The surface that the binder covers on the DUF2004 domain-containing protein from Microbacteriaceae is built from a helix, a neighbouring stretch of strand and several loops. Glycines and an alanine leave part of the helix face with little side-chain cover, and acidic residues lie around it. The binder is a 66-residue minibinder with two helices.

Target sequence: MAIEHDFFGYLGSESDDELYWSESVEVGEQDVDVSLSAPDENDVAEESLDIAAGMIGQLEGLDSDAREAFVGELSTDTSNTIAYFYQSVAELGDEILDDAMSRESGDRQIDFLRSMRLLRVSFLPHNAGDDEPFALFEYSIAPGESDAVLIARFNINADVIGTETAS

Starting binder sequence: QRYNRARAANPGELARLLELAYEDMVARERKRLRRPSYSRRAARRNLRAIERFKRFADIHIRRAAQ

Computed backbone of the complex, before any changes:
Amino acid sequence: MAIEHDFFGYLGSESDDELYWSESVEVGEQDVDVSLSAPDENDVAEESLDIAAGMIGQLEGLDSDAREAFVGELSTDTSNTIAYFYQSVAELGDEILDDAMSRESGDRQIDFLRSMRLLRVSFLPHNAGDDEPFALFEYSIAPGESDAVLIARFNINADVIGTETAS
Amino acid sequence: QRYNRARAANPGELARLLELAYEDMVARERKRLRRPSYSRRAARRNLRAIERFKRFADIHIRRAAQ
């Protein structure tokens, strides 16, 4: 496994076998913390690192893809997207929530999903399977007011393969 | 998104997708530069990021040409 990569530079960590890299990146008008990590460098192909670097060049487009995937989940009442929306209503109340949203579409849930801030992107280059999370995009409607996030999971092909909530 | 669908199944496709990603990064930067509120500090940071990506993309373009 290469310790140094043409895009990432040095990938060392505190552990001898661990890969780690992080950098702040501007995505649209959002400052996003981007990281890449793996517990064992021997599980990471150079091709996976090349793909991660390519995806970093496309974060703005991938951000759009994630938000469209969340919008698609609005039709499913038990989805993580619906759950995150109602958790946010319950935690923040209507006044704080409505202040966090731009009111461009007239659909409150659509405006919510478009108003979320992308906080972090985490690349997991050892996860190269079609069903494995290769990149995690973490969103918040109200950073600093709530620790809850909505997450889109991308595989190595840059397809959204799932969502989750966390706090 | 064209990069995502053509993905890096072979080296020539990766090189082409990186070229398209670079062109998109430049186009997005040109749009931001038209905004009066877009600061010189942010523009310098973004230019450095675009140049770094270009150096990486150029490596793959050269590899695909061999």

All structures and binding outcomes described here come from computation rather than experiment. Each variant is made from, and compared with, the best design so far, called the incumbent.

## Variant 1: Y3I and A21H

Binder Y3, in the N-terminal loop, lies against target G54 and Q58, and A21 in binder helix 1 also meets Q58. For Y3I with A21H, the predicted call is far worse. The variant cannot be placed reliably on the target. Losing the ring or crowding the alanine's site could be responsible, but the two effects cannot be separated. The starting design remains the incumbent.

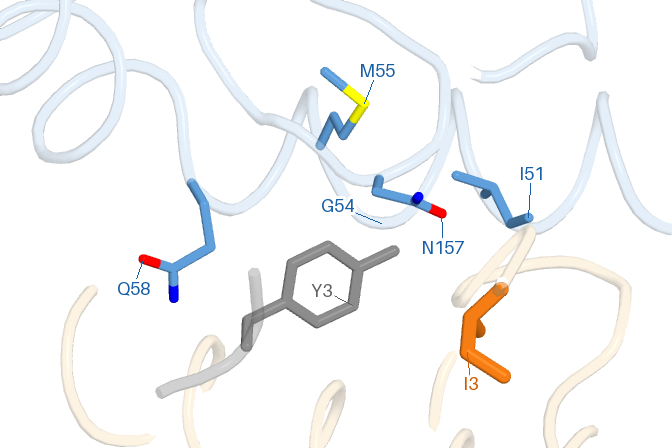
Y3I laid onto the earlier design's pose, with the old side chain in gray, the new one in orange and target I51, G54, M55, Q58 and N157 in blue. Each close-up shows one of several predicted models, with close polar atoms joined by dashes; the text goes by what most predictions agree on, which may be fewer bonds.

## Variant 2: A8K

Binder loop residue A8 rests on target I51. A8K is expected to leave affinity about the same. The lysine only grazes target E47, which suggests that the alanine's small contact is dispensable and that the added charge finds no firm partner. The substitution is not kept.

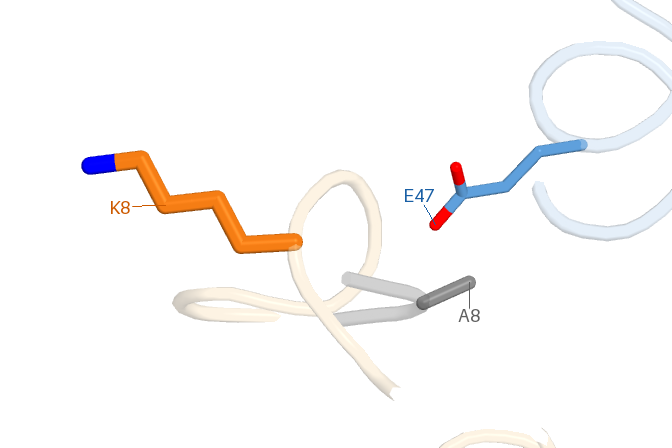
A8K near target E47, with the old binder laid onto the new pose.

## Variant 3: R45N

R45, in binder helix 2, forms salt bridges with target E26 and D31. R45N seems to matter little for predicted binding. The asparagine still touches E26, but both bridges go, as do binder N46's hydrogen bond to E26 and binder Y3's packing with target Q58. Exposed charge pairs often yield little net energy because water competes for them, which may apply here. The incumbent keeps R45.

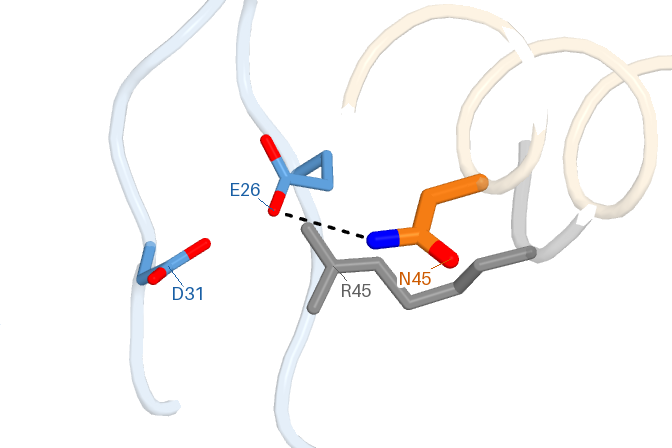
R45N beside target E26 and D31.

## Variant 4: R52I

Binder R52, in helix 2, lies against target F7, hydrogen-bonds to its backbone and forms a salt bridge with target E23. The computed call on R52I is far worse, and no dependable bound arrangement emerges. Isoleucine is short, branched and nonpolar, so it probably lacks the reach and the hydrogen-bond donor that this site uses. R52 stays.

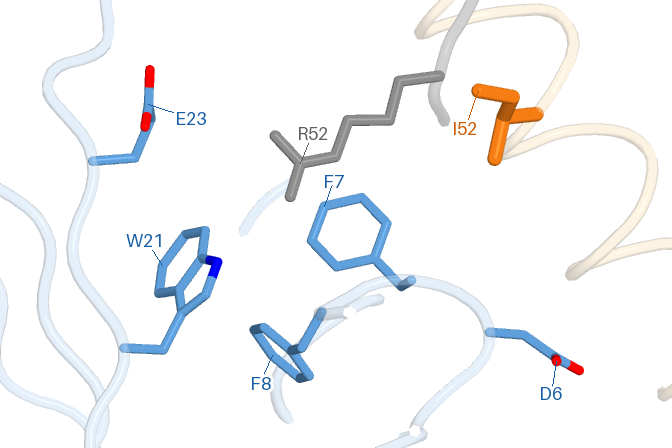
R52I with target D6, F7, F8, W21 and E23.

## Variant 5: F56I

The ring of binder F56, in helix 2, spans target loop residues H5, D6 and F7 and target helix residues D50 and A53. F56I is expected to lower affinity. Its placement is uncertain, but a smaller, branched side chain plausibly cannot fill the space between loop and helix as a broad ring does. The incumbent is unchanged.

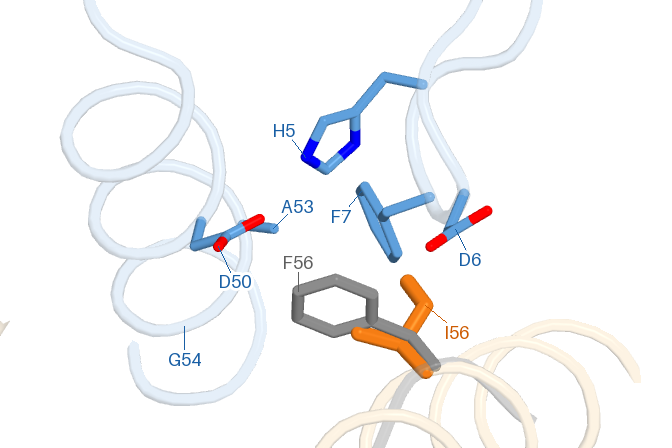
F56I laid onto the earlier design's pose, among target H5, D6, F7, D50, A53 and G54.

## Variant 6: R32Q

Binder R32, in helix 1, pairs with the carboxylate of target E60. R32Q seems to hurt predicted binding severely, leaving no trustworthy model of the complex. Glutamine is shorter and uncharged, so the likely loss is a long positive side chain reaching this acidic edge of the site. R32 is retained.

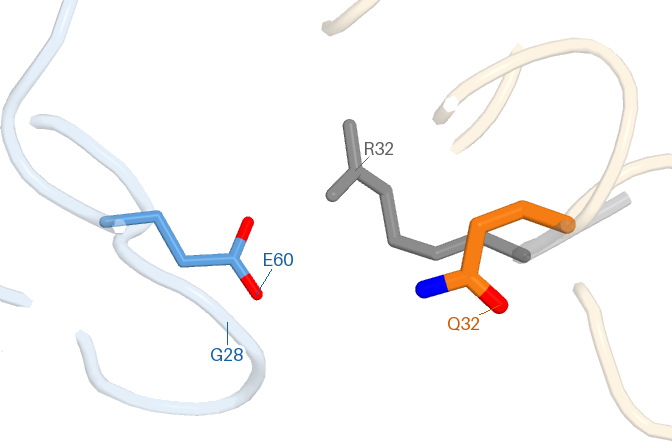
R32Q near target G28 and E60.

## Variant 7: F53S

Binder F53, in helix 2, covers target G54 and G57. For F53S, the predicted call is far worse. The binder no longer settles into a clear position. Glycines leave a helix backbone open to a flat ring, and serine is probably too small and polar to cover that patch. The variant is set aside.

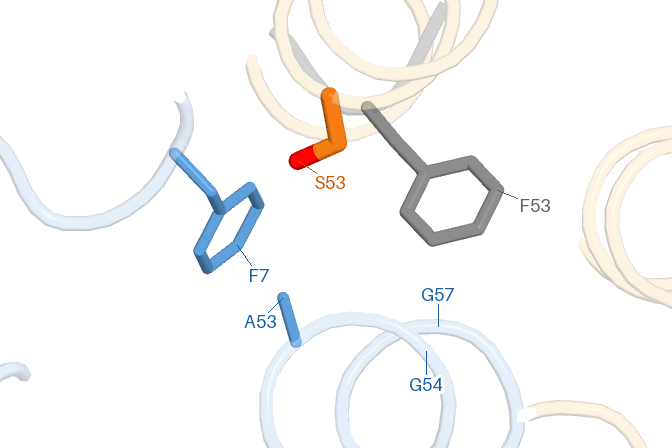
F53S laid onto the earlier design's pose, facing target F7, A53, G54 and G57.

## Variant 8: D24P

Binder D24 sits within helix 1 and only brushes target Q58. D24P is expected to lower affinity sharply, and it yields no reliable pose. With so little contact to lose, the cause is probably structural: proline lacks the backbone amide hydrogen that a helix needs and tends to kink it. D24 stays.

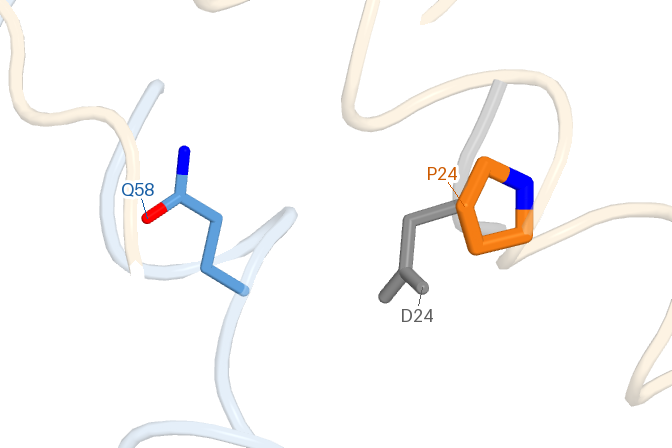
D24P near target Q58.

## Variant 9: R52K

Binder R52 contacts target F7, including its backbone, and pairs with target E23. R52K seems to make little difference to modelled binding. Lysine keeps the packing and the backbone hydrogen bond at F7 but gives up the salt bridge. Set beside R52I, this suggests that a long side chain ending in a donor matters more than the pairing with E23. The incumbent keeps its arginine.

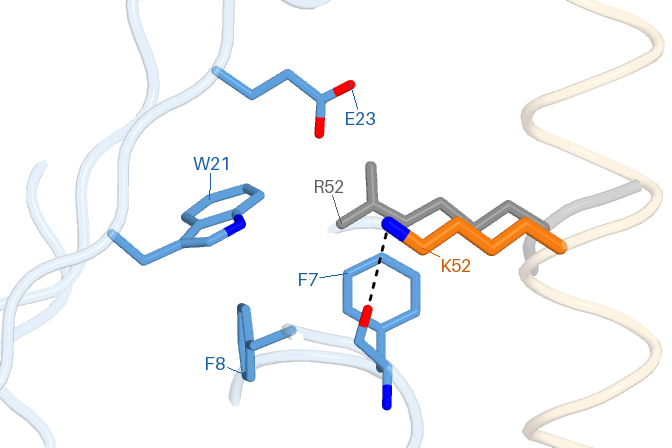
R52K with target F7, F8, W21 and E23.

## Variant 10: L14F

L14, in binder helix 1, makes only glancing contact with target D50. The computed call on L14F is far better. The phenylalanine lies against D50, and binder Y3 gains a hydrogen bond to the backbone of target G54. The larger side chain may close a gap and help seat the N-terminal loop, although these modest changes do not fully explain so large a gain. This variant becomes the incumbent.

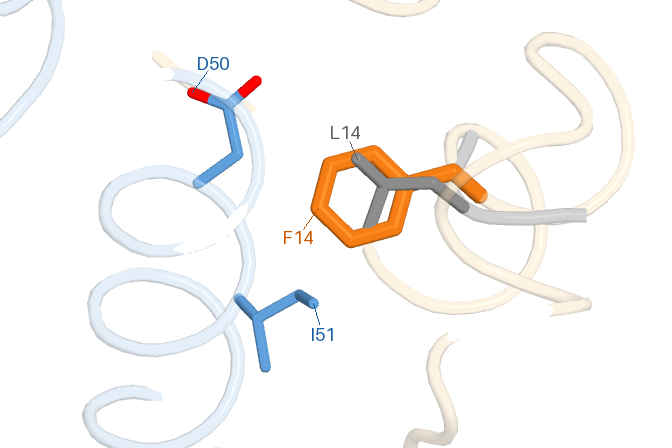
L14F beside target D50 and I51.

## Variant 11: R45K and F56V

Binder R45 bridges to target E26 and D31, while binder F56 contacts target H5, D6, F7, D50 and A53. Together, R45K and F56V are expected to lower affinity greatly.

The binder shifts on the target. Its lysine now meets target E23 and hydrogen-bonds to the S24 backbone, and its valine keeps D6, F7 and D50 but misses H5 and A53. Binder F14 and F53 pick up contacts, while binder R5 loses its hydrogen bonds to target A128 and N157, and binder A8 leaves target I51. The earlier single substitutions point toward the lost ring as the main cause, though neither of these changes is tested alone. Neither is kept.

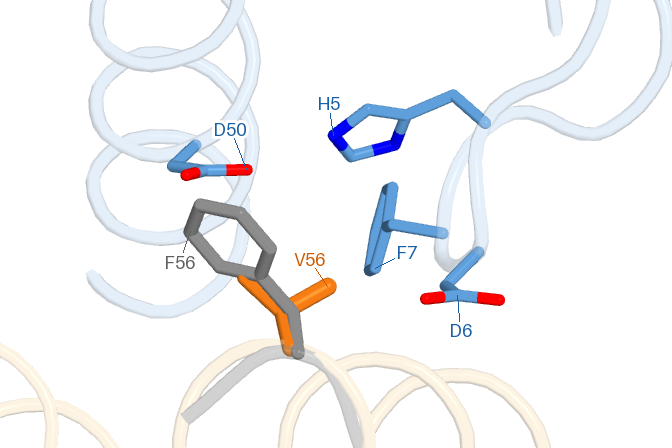
F56V among target H5, D6, F7 and D50, with the old binder laid onto the new pose.

## Variant 12: M25Q

Binder M25, in helix 1, lies over target G57. M25Q seems not to matter for predicted binding. Glutamine preserves the packing and adds a hydrogen bond to the G57 backbone, and binder A8 gains contact with target E47. The new bond may only repay the cost of taking the amide out of water. M25 remains.

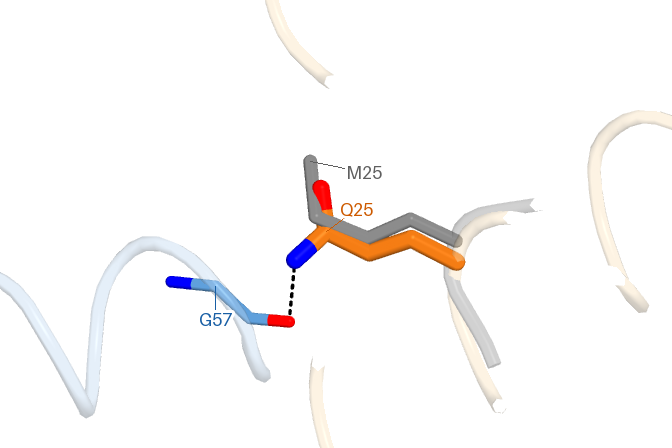
M25Q over target G57.

## Variant 13: R32K and I59H

In the current incumbent, binder R32 only skims target E26 and G28, and I59 in binder helix 2 rests on target D6. For R32K with I59H, the predicted call is far worse. The lysine forms a salt bridge with E26 and the histidine still meets D6, but binder R45 and R63 lose their bridges to E26 and D6, respectively. The new residues may be displacing existing partners. Since R45N gives up its bridges at little predicted cost, this is an incomplete explanation, and neither substitution can be blamed alone. Both are dropped.

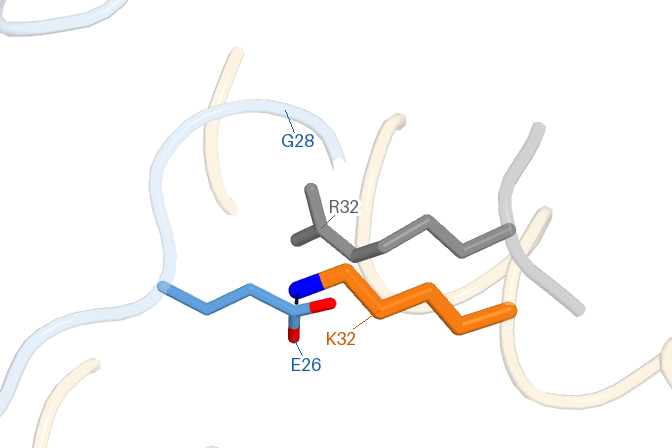
R32K beside target E26 and G28.

## Variant 14: L20P

L20, in binder helix 1, has no consistent contact with the target. L20P is expected to lower affinity drastically, and the complex cannot be modelled with confidence. As with D24P, proline probably distorts the helix that positions the contact residues. The incumbent stands.

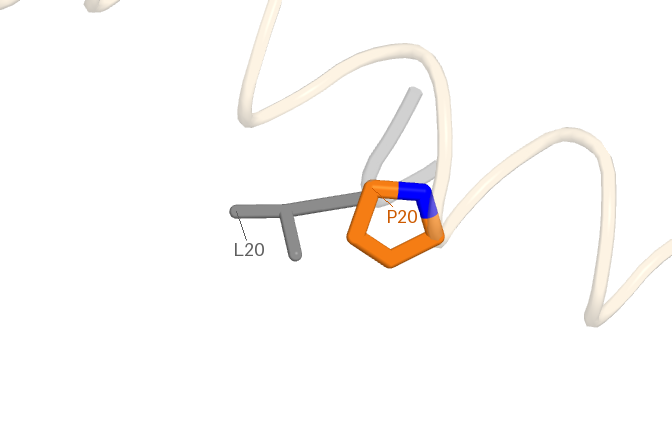
L20P, with no target residue close enough to be drawn.

## Variant 15: A21Q and R28Q

In binder helix 1, A21 touches target Q58, and R28 lies along target E60 and forms a salt bridge with it. A21Q with R28Q seems to hurt computed binding. Each glutamine still touches the same partner, but the bridge disappears, along with binder Y3's hydrogen bond and binder F53's packing at target G54. Extra bulk at position 21 may hold the binder off the target helix, though the lost charge could also contribute. Neither is carried forward.

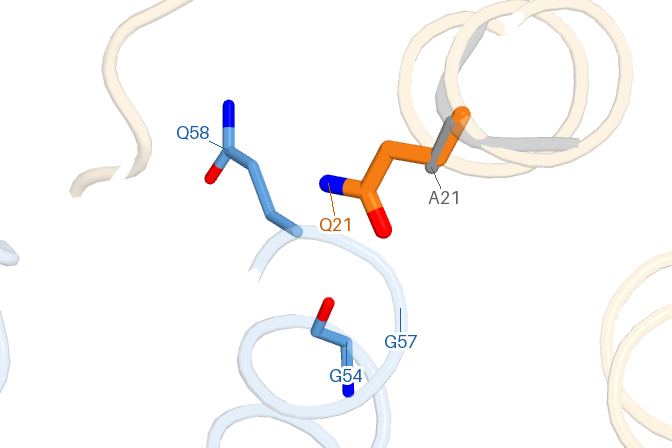
A21Q facing target G54, G57 and Q58.

## Variant 16: A49I

Binder A49, in helix 2, makes no lasting contact with the target. The computed call on A49I is far better. Isoleucine reaches E23 on the target strand. Binder A21 gains contact with target G57, and binder R32 now lies against target E26 and hydrogen-bonds to the G28 backbone. The larger side chain likely fills unused space and steadies the interface. Binder R52 loses its bridge to E23, another sign that this pairing is dispensable. A49I joins L14F in the incumbent.

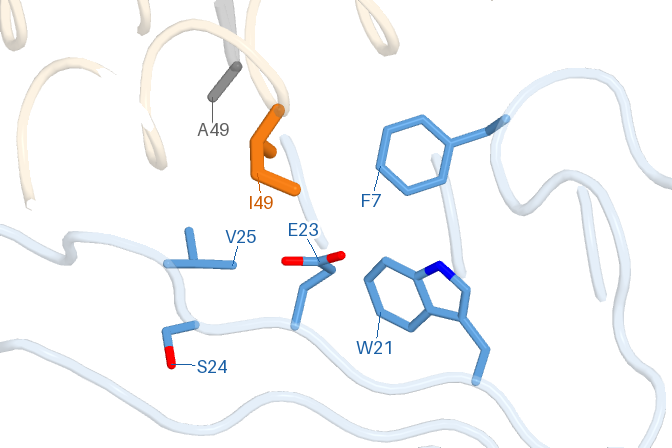
A49I with target F7, W21, E23, S24 and V25.

## Variant 17: R5F and R28N

Binder loop residue R5 hydrogen-bonds to the backbone of target A128 and, through its own backbone, to target N157. Binder R28 packs and pairs with target E60. R5F with R28N seems to help predicted binding.

The phenylalanine covers target I51 and G54, and the asparagine replaces the salt bridge to E60 with a hydrogen bond. The binder's loop contacts rearrange: its A6 meets target I51 and I156, its Y3 trades packing on target G54 and M55 for a backbone hydrogen bond to Q58, and its R2 loses a bridge to target D65. Nonpolar burial by the loop is a plausible reason for the gain, but the credit cannot be divided between the substitutions. Both are kept.

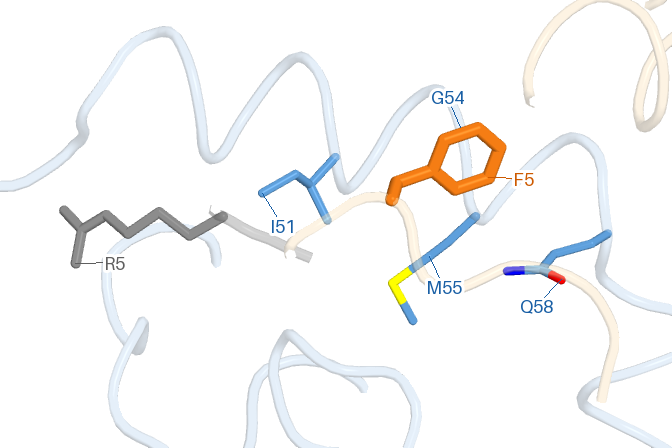
R5F against target I51, G54, M55 and Q58, with the old binder laid onto the new pose.

## The resulting design and its interface

The best design overall carries R5F, L14F, R28N and A49I. It is predicted to bind far better than the starting design, and its interface is modelled with confidence.

Final binder sequence: QRYNFARAANPGEFARLLELAYEDMVANERKRLRRPSYSRRAARRNLRIIERFKRFADIHIRRAAQ

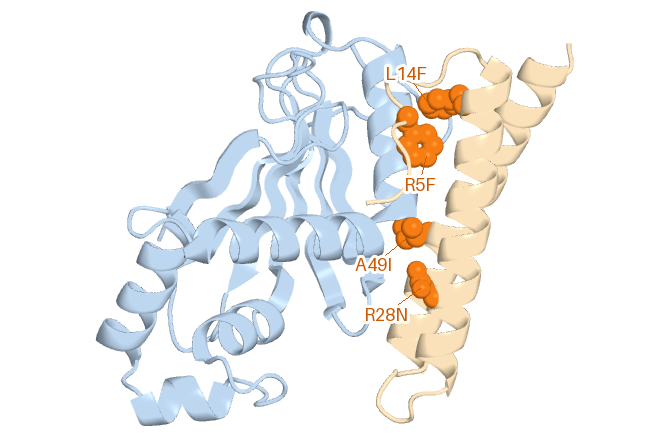
The whole final complex, with the target in pale blue, the binder in pale orange and the side chains that differ from the start as orange spheres.

The predictions favor aromatic cover along the target helix. Binder F53 lies over target G54 and G57, binder F56 sits between that helix and the target's H5–F7 loop, and binder F14 rests against target D50. Binder F5 fits the same pattern, though it is tested only in a pair. Facing target E23, binder position 49 does much better with isoleucine than with alanine.

Around this core, the predictions favor a long, positively charged donor at binder position 52, either arginine or lysine, to reach the backbone of target F7, and arginine at binder position 32 near target E26, G28 and E60. Salt bridges are not all equally valuable: binder position 45 tolerates asparagine, and the best design has a neutral residue at 28. Position 25 accepts methionine or glutamine.

The changes predicted to weaken binding are smaller, nonaromatic side chains at binder positions 53 and 56, a short nonpolar one at 52, glutamine at 32, and proline within helix 1, even away from the target. Alanine is the safer choice at binder position 21, although the larger residues tried there each come with a second substitution.